# Designing a minibinder for Selaginella moellendorffii ureidoglycolate hydrolase

Target sequence: MLGSIPALGDIARARLKLRAVPVTEENFNLANGIPRFYLMELKKTGLRFKRITHHARVTQCLGSVGAHPWYMAVSPPSIVDPSSQHEGAVRSNAGGHYYLPPSHASVQVFKIDGPRFINLNEGTWHAGPLFGDRDSMVFYNLELSDTNVVDHTTHVFKDDVLIED

Starting binder sequence: MKRFKVTFNYKEKRKEFRKVFREVLKIIEELYKAAAKNGNDLTKEDRKEFKKKFREINKKFQAITKGGKVKAV

Predicted starting complex, target first:
Amino acid sequence: MLGSIPALGDIARARLKLRAVPVTEENFNLANGIPRFYLMELKKTGLRFKRITHHARVTQCLGSVGAHPWYMAVSPPSIVDPSSQHEGAVRSNAGGHYYLPPSHASVQVFKIDGPRFINLNEGTWHAGPLFGDRDSMVFYNLELSDTNVVDHTTHVFKDDVLIED
Amino acid sequence: MKRFKVTFNYKEKRKEFRKVFREVLKIIEELYKAAAKNGNDLTKEDRKEFKKKFREINKKFQAITKGGKVKAV
């Protein structure tokens, strides 16, 4: 086991910073399929994860109904051009594109509090919604109707990543 | 070649898409207002009502993508 995961724990305790983005269609890419807007009810996960996912072809808007606090772990996009020589690149079984596996050291955790949603850009690694204070929470989600079938690239960390609030 | 993705250039459908997107934002505001009236949770009745609104939005999205470019995967 790693001796520490300081970026993750420190991020969760240090601060939450969400960059304000204008709410316009220009900040969204829903053109690669049929957009789908829906509610999902998620059961309590606790503040931990082992799997982290990206969607290469869509932006994803996600928010909690009722403005209850929740967490999202993210890591920068790492999709790479297969014509470039990138040591360690992996081919996605979902999309056939290539990416560099994310490092737990690059993970940042955001606490989302209040009546707001996040917009995940294409390729952004994410784990969540994560929460532990309620048995379940309801979220609204905007993505493509087939995102979770054809555009779901997952990386599994060796050990659980723990989030401290 | 049995799997297909529908794509469309939303620049050509920009006005239609923008209109539906504004409706999505309005529904999000309505979600927060409804939840605030009930201790920051949706009632059973509200959840049922919003599911209807989501179905209507998704029908509009499907209509915008009609005639989109078919692309083999």

All structures, and all verdicts on whether a mutation helps, hurts or leaves binding alone, are computed rather than measured.

## Variant 1

Problem: Should I expect R14→N + A35→I + F54→H + Q62→L in the starting binder to boost binding?

Solution: No, expect a steep decline. Originally, binder R14 forms salt bridges with target E25 and E26, and binder F54 rests on target F37, Y38 and L39. The binder's A35 and Q62 only graze the surface. The variant cannot be placed reliably on the target, so its contacts offer no explanation. The starting design stays.

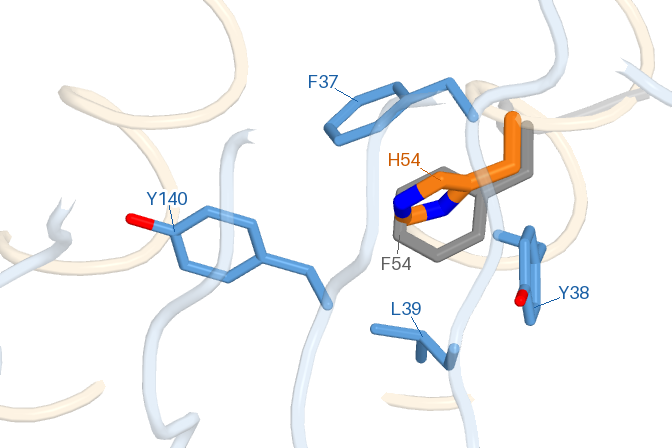
Binder F54→H near target F37, Y38 and L39, with the old side chain gray, the new one orange and target residues blue. Only one of the repeated predictions is pictured each time, with dashes for its possible hydrogen bonds; some don't hold up in repeat predictions, and the text doesn't count them.

## Variant 2

Problem: Suppose R14→T + F61→W were introduced. What would happen to binding?

Solution: It would probably weaken, so neither is kept. In the binder's first helix, the short, neutral T14 cannot form the salt bridges to target E25 and E26. In its second helix, the bulkier W61 still meets target P35 but loses L142. Either loss could account for the decline.

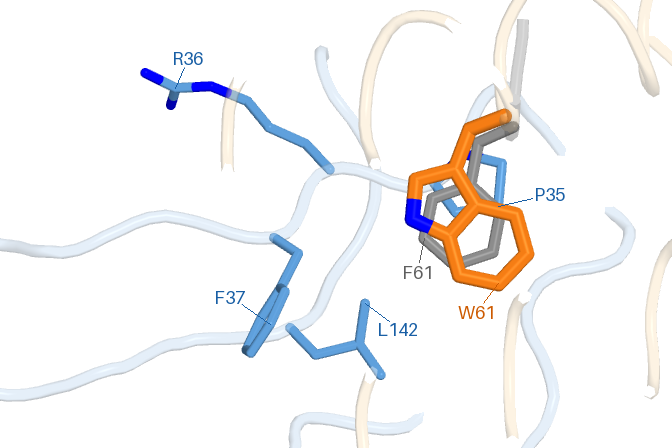
Binder F61→W beside target P35, R36, F37 and L142.

## Variant 3

Problem: If we swap in R47→E + N58→S, does the binder hold onto the target any differently?

Solution: Yes, its predicted hold is far weaker, and both mutations are dropped. Reversing the charge at binder position 47 removes the salt bridge to target E41, a plausible cause. The smaller binder S58 may contribute too: it keeps the hydrogen bond to target F37's backbone but no longer leans on R36.

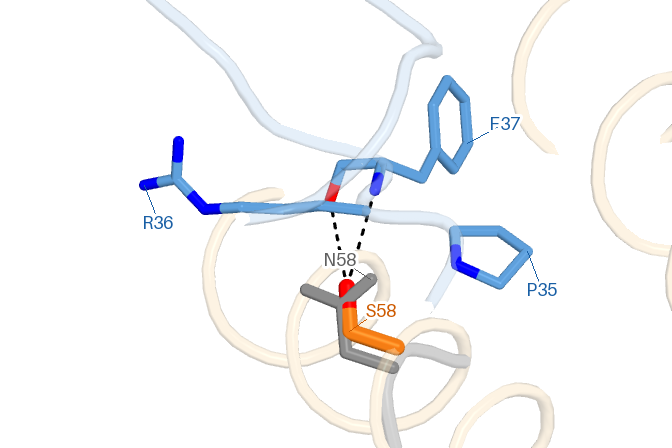
Binder N58→S beside target P35, R36 and F37.

## Variant 4

Problem: Tag the F21→M + I57→M variant as better, worse or a tie.

Solution: A predicted tie, so the starting design stays. Binder M21 retains target F28 and trades V23 and E25 for L142, while binder M57 meets target F37 as isoleucine does. Flexible, nonpolar methionine seems an adequate substitute at both sites.

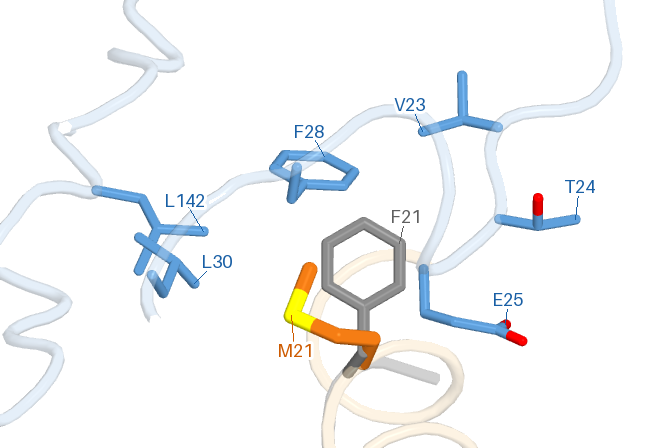
Binder F21→M among target V23, E25, F28 and L142.

## Variant 5

Problem: Does F17→M + F61→Y strengthen the binder's hold?

Solution: No, predicted binding stays roughly level, and the pair is not adopted. Binder M17 preserves the contact with target L30. Binder Y61 keeps target P35 and L142 and also reaches L30. Small losses elsewhere, such as binder L31 leaving target V65, may offset that gain.

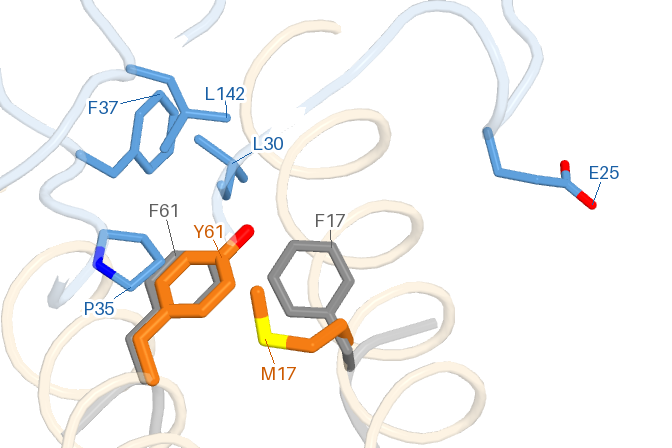
Binder F17→M + F61→Y near target L30, P35 and L142.

## Variant 6

Problem: Should I expect R47→K + F61→V to boost binding?

Solution: No, expect a large drop; the starting design stands. Lysine retains the positive charge that binder R47 offers target E41, whereas valine lacks the ring that binder F61 lays against target P35 and L142. Chemistry makes the lost ring a suspect, but there is no dependable model of this complex to check against.

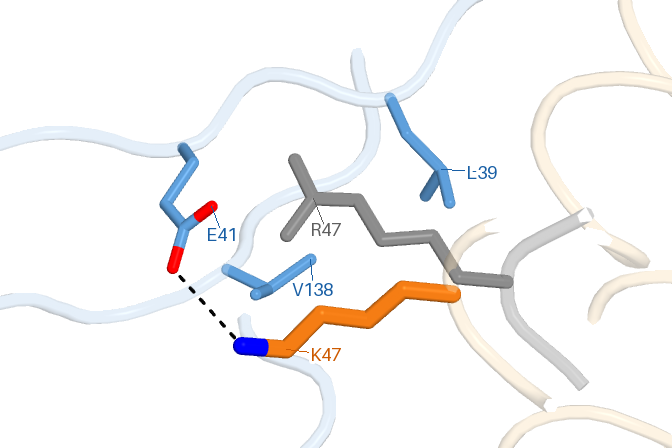
Binder R47→K near target L39, E41 and V138.

## Variant 7

Problem: Suppose the binder carried V6→P + L42→F + I57→V + N58→V. How would binding respond?

Solution: It would probably weaken greatly, so the set is discarded. The new valines lose steady contact with the target, including binder N58's hydrogen bond to the backbone of target F37. Binder F42 only skims target V65, which leucine sits against. Binder P6 moves closer to target N32 and G33, though proline often disrupts a strand. The whole binder shifts, making blame hard to assign.

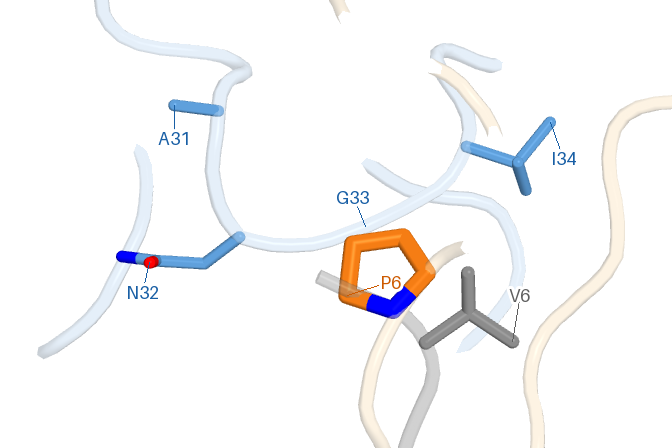
Binder V6→P beside target A31, N32, G33 and I34.

## Variant 8

Problem: If we swap in D41→G + T65→G, does the binder's grip change?

Solution: Yes, it is predicted to loosen, and neither mutation is kept. Binder loop residue D41 hydrogen-bonds to target H68 and pairs with the charge of target R134, while binder T65 rests on target I34. Glycine has no side chain to make these contacts, and its flexibility may add to the cost.

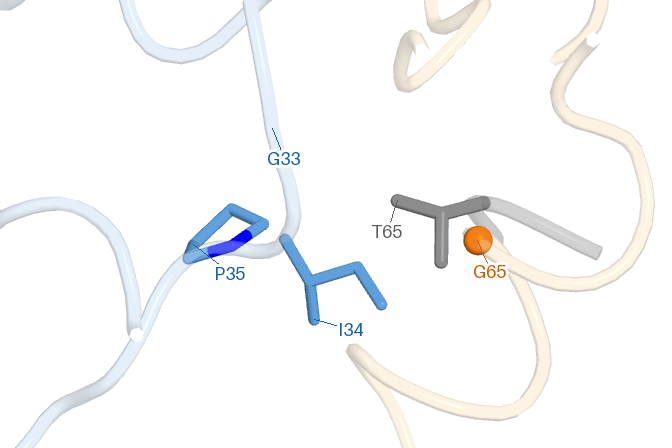
Binder T65→G near target G33, I34 and P35.

## Variant 9

Problem: Better, worse or tie: which tag fits A35→E + F61→L?

Solution: Worse, by a wide predicted margin, so the starting design remains. Binder E35 gains a hydrogen bond to the backbone of target G66, which alanine only brushes. However, binder L61 leaves target P35 and L142 for F37. The binder repositions, and its Y32 loses a hydrogen bond to target S64. These disruptions apparently outweigh the new contacts.

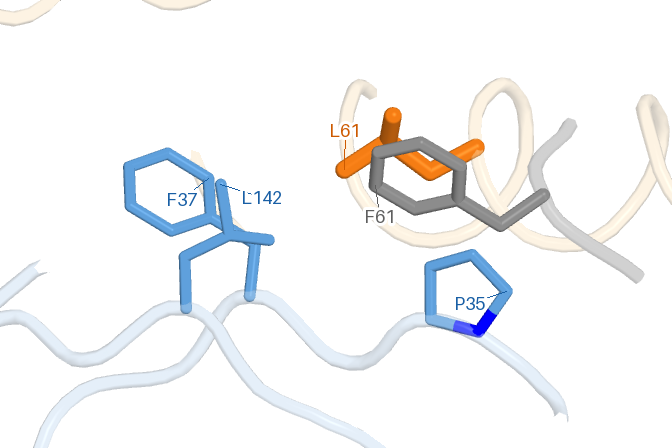
Binder F61→L with target P35, F37 and L142.

## Variant 10

Problem: Does V6→Y + F54→A strengthen the binder's hold on the target?

Solution: Yes, stronger binding is predicted, and this becomes the best design so far, the base for what follows. On the binder's first strand, Y6 lies against target G33 and I34, whereas valine hardly reaches that loop. Binder A54 keeps target F37 but gives up Y38 and L39, and binder K51 now meets target L39. Tyrosine's reach may supply the gain, or alanine may let the helix settle; their effects are not separated.

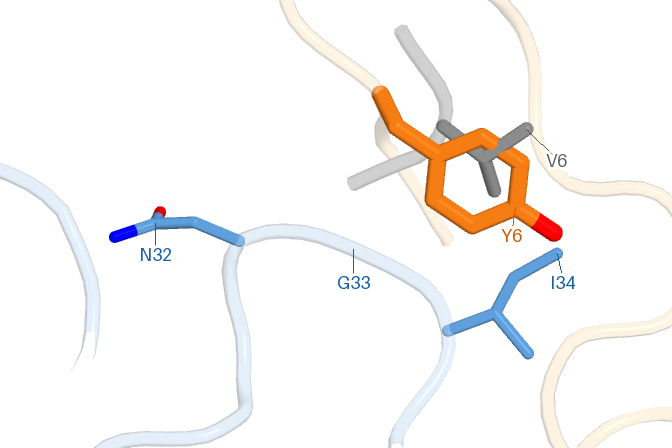
Binder V6→Y beside target N32, G33 and I34.

## Variant 11

Problem: Should I expect a boost from F21→M + I28→P + Y32→R + T65→H?

Solution: No, expect binding to fall far below the best design so far, which stays. Binder R32 loses tyrosine's hydrogen bonds to target Y140 and the backbones of S64 and R116. Binder P28 loses target F37 and may distort the first helix. As the binder shifts, its H65 moves from target I34 to P35. Binder M21 retains most contacts and is tolerated in variant 4, making it a less likely cause.

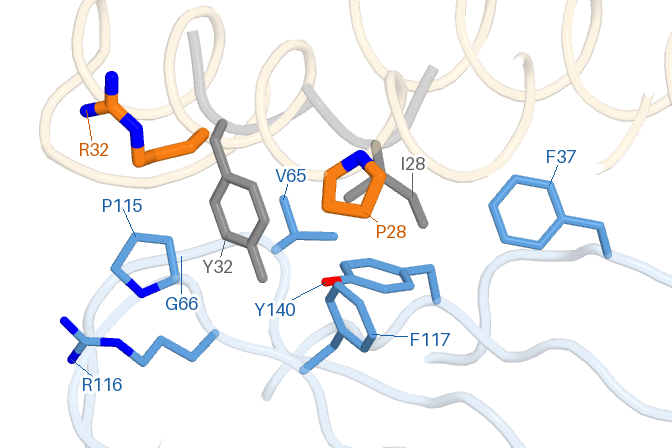
Binder Y32→R + I28→P near target F37, P115, R116, F117 and Y140.

## Variant 12

Problem: Suppose we introduce R14→L + N58→D. What happens to binding?

Solution: It probably weakens sharply, so both are rejected. The contacts explain little. Binder R14 only grazes target E25 in the current model, and leucine has no steady partner. Binder D58 keeps asparagine's contacts with target R36 and the F37 backbone. A negative charge near that backbone, or lost attraction to the target's glutamates, might be responsible.

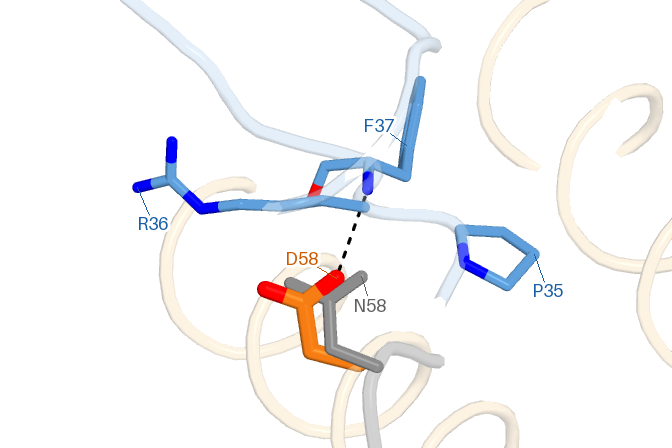
Binder N58→D beside target P35, R36 and F37.

## Variant 13

Problem: With I28→E + R47→K swapped in, does the binder hold on differently?

Solution: Yes, its modelled hold is much weaker, and the pair is dropped. Binder I28 nestles among target F37, F117 and Y140. Glutamate hydrogen-bonds to target Y140 and touches P115 but leaves both phenylalanines. Since binder K47 preserves the salt bridge to target E41, placing a charge in this aromatic patch is the likelier problem.

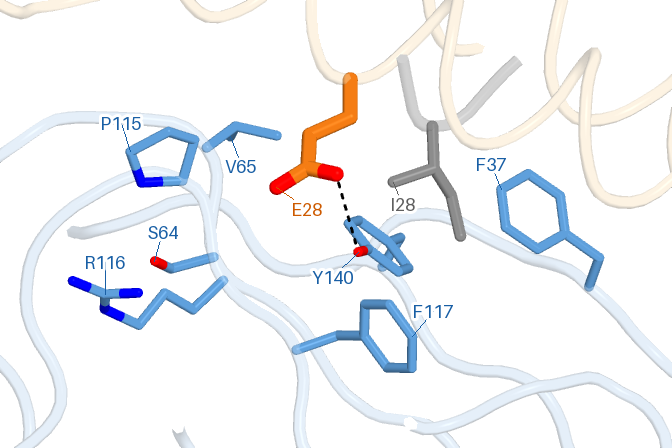
Binder I28→E among target F37, P115, F117 and Y140.

## Variant 14

Problem: Tag Y6→T + Y10→N as better, worse or a tie.

Solution: A computed tie, so both tyrosines stay. Binder N10 loses tyrosine's contact with target A31. The binder resettles, and its position 6 exchanges target G33 and I34 for packing and a backbone hydrogen bond with F28. This alternative fit may compensate, suggesting that tyrosine is not essential there.

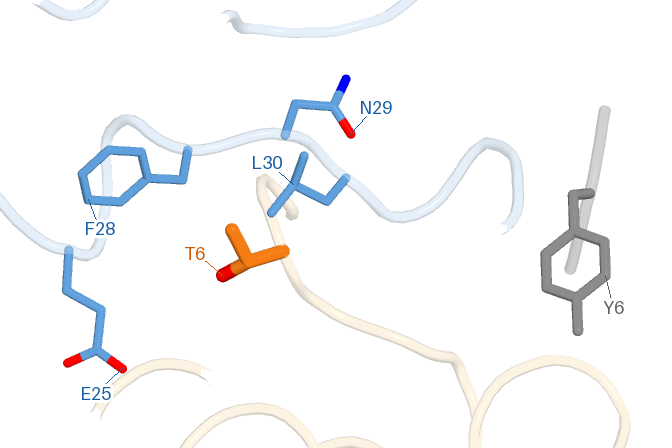
Binder Y6→T near target E25, F28, N29 and L30, with the old binder superimposed on the new placement.

## Variant 15

Problem: Does R3→Y + K5→R + L25→F + Y32→H strengthen binding?

Solution: Yes, predicted binding improves, and this becomes the best design so far. Binder F25 keeps leucine's target partners, V23 and F117, and adds F28, C61 and L142, apparently filling a nonpolar pocket more fully. Binder Y3 removes a positive charge near target R57 and rests on N93 and A94. Binder R5 reaches target N32 and presses closer to R57 despite their like charges. Binder H32 keeps hydrogen bonds to target S64 and Y140 and switches another from the R116 backbone to that of P115. No mutation can be credited alone.

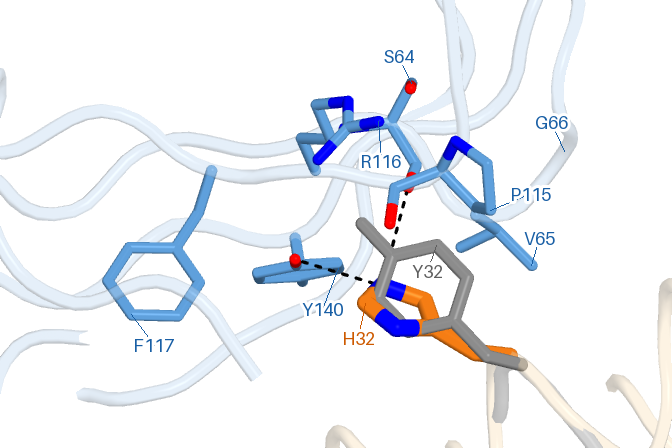
Binder Y32→H among target S64, V65, P115, R116 and Y140.

## Variant 16

Problem: Should I expect F4→L + F21→D + K51→R + F61→Y to boost binding?

Solution: No, expect a severe decline; none is kept. Binder D21 retains target E25 and F28 but loses V23, T24 and L30. Trading a nonpolar ring for an acid beside target E25 plausibly does most of the harm. Binder positions 4 and 51 lose only glancing contacts, and binder Y61, tolerated in variant 5, keeps target P35 and adds L30.

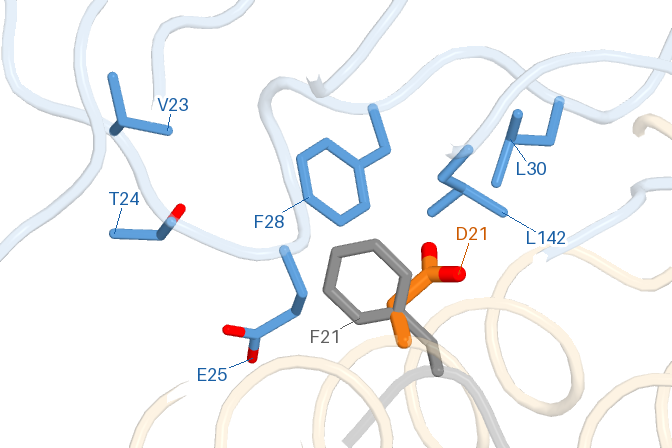
Binder F21→D among target V23, T24, E25, F28 and L30.

## What this target wants from a binder

The best design overall is variant 15, carrying R3→Y + K5→R + V6→Y + L25→F + Y32→H + F54→A. It is predicted to bind far better than the starting design.

Final binder sequence: MKYFRYTFNYKEKRKEFRKVFREVFKIIEELHKAAAKNGNDLTKEDRKEFKKKAREINKKFQAITKGGKVKAV

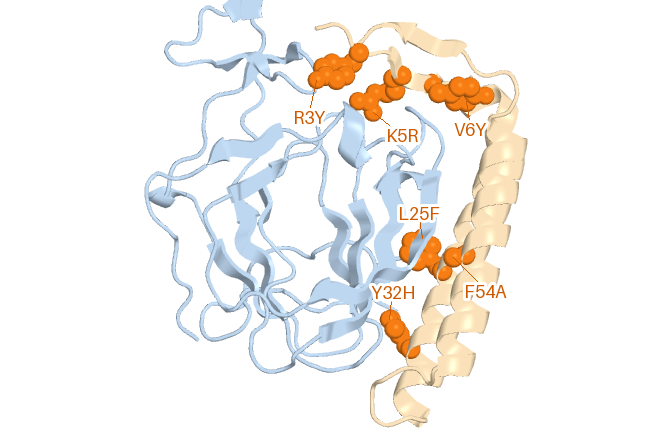
The final complex, with the target pale blue, the binder pale orange and side chains that differ from the start as orange spheres.

Because every variant combines mutations, preferences at single positions are inferences. The predictions favor a nonpolar face on the binder's first helix: phenylalanine or methionine at 21, phenylalanine at 25 and isoleucine at 28, together covering target V23, F28, F37, F117, Y140 and L142. Binder position 32 suits a hydrogen-bonding ring, histidine or tyrosine, facing target S64 and Y140.

On the binder's second helix, they favor N58 against the backbone of target F37, and phenylalanine or tyrosine at 61 against target P35. Binder position 54 can be small. Around this core, they favor keeping salt bridges from binder R14 and R18 to target E25, binder D41 to target R134, and binder R47 to target E41.

The predictions argue against acids at binder positions 21, 28, 47 and 58, proline within the first helix, glycine at 41 and 65 together, and valine, leucine or tryptophan at 61.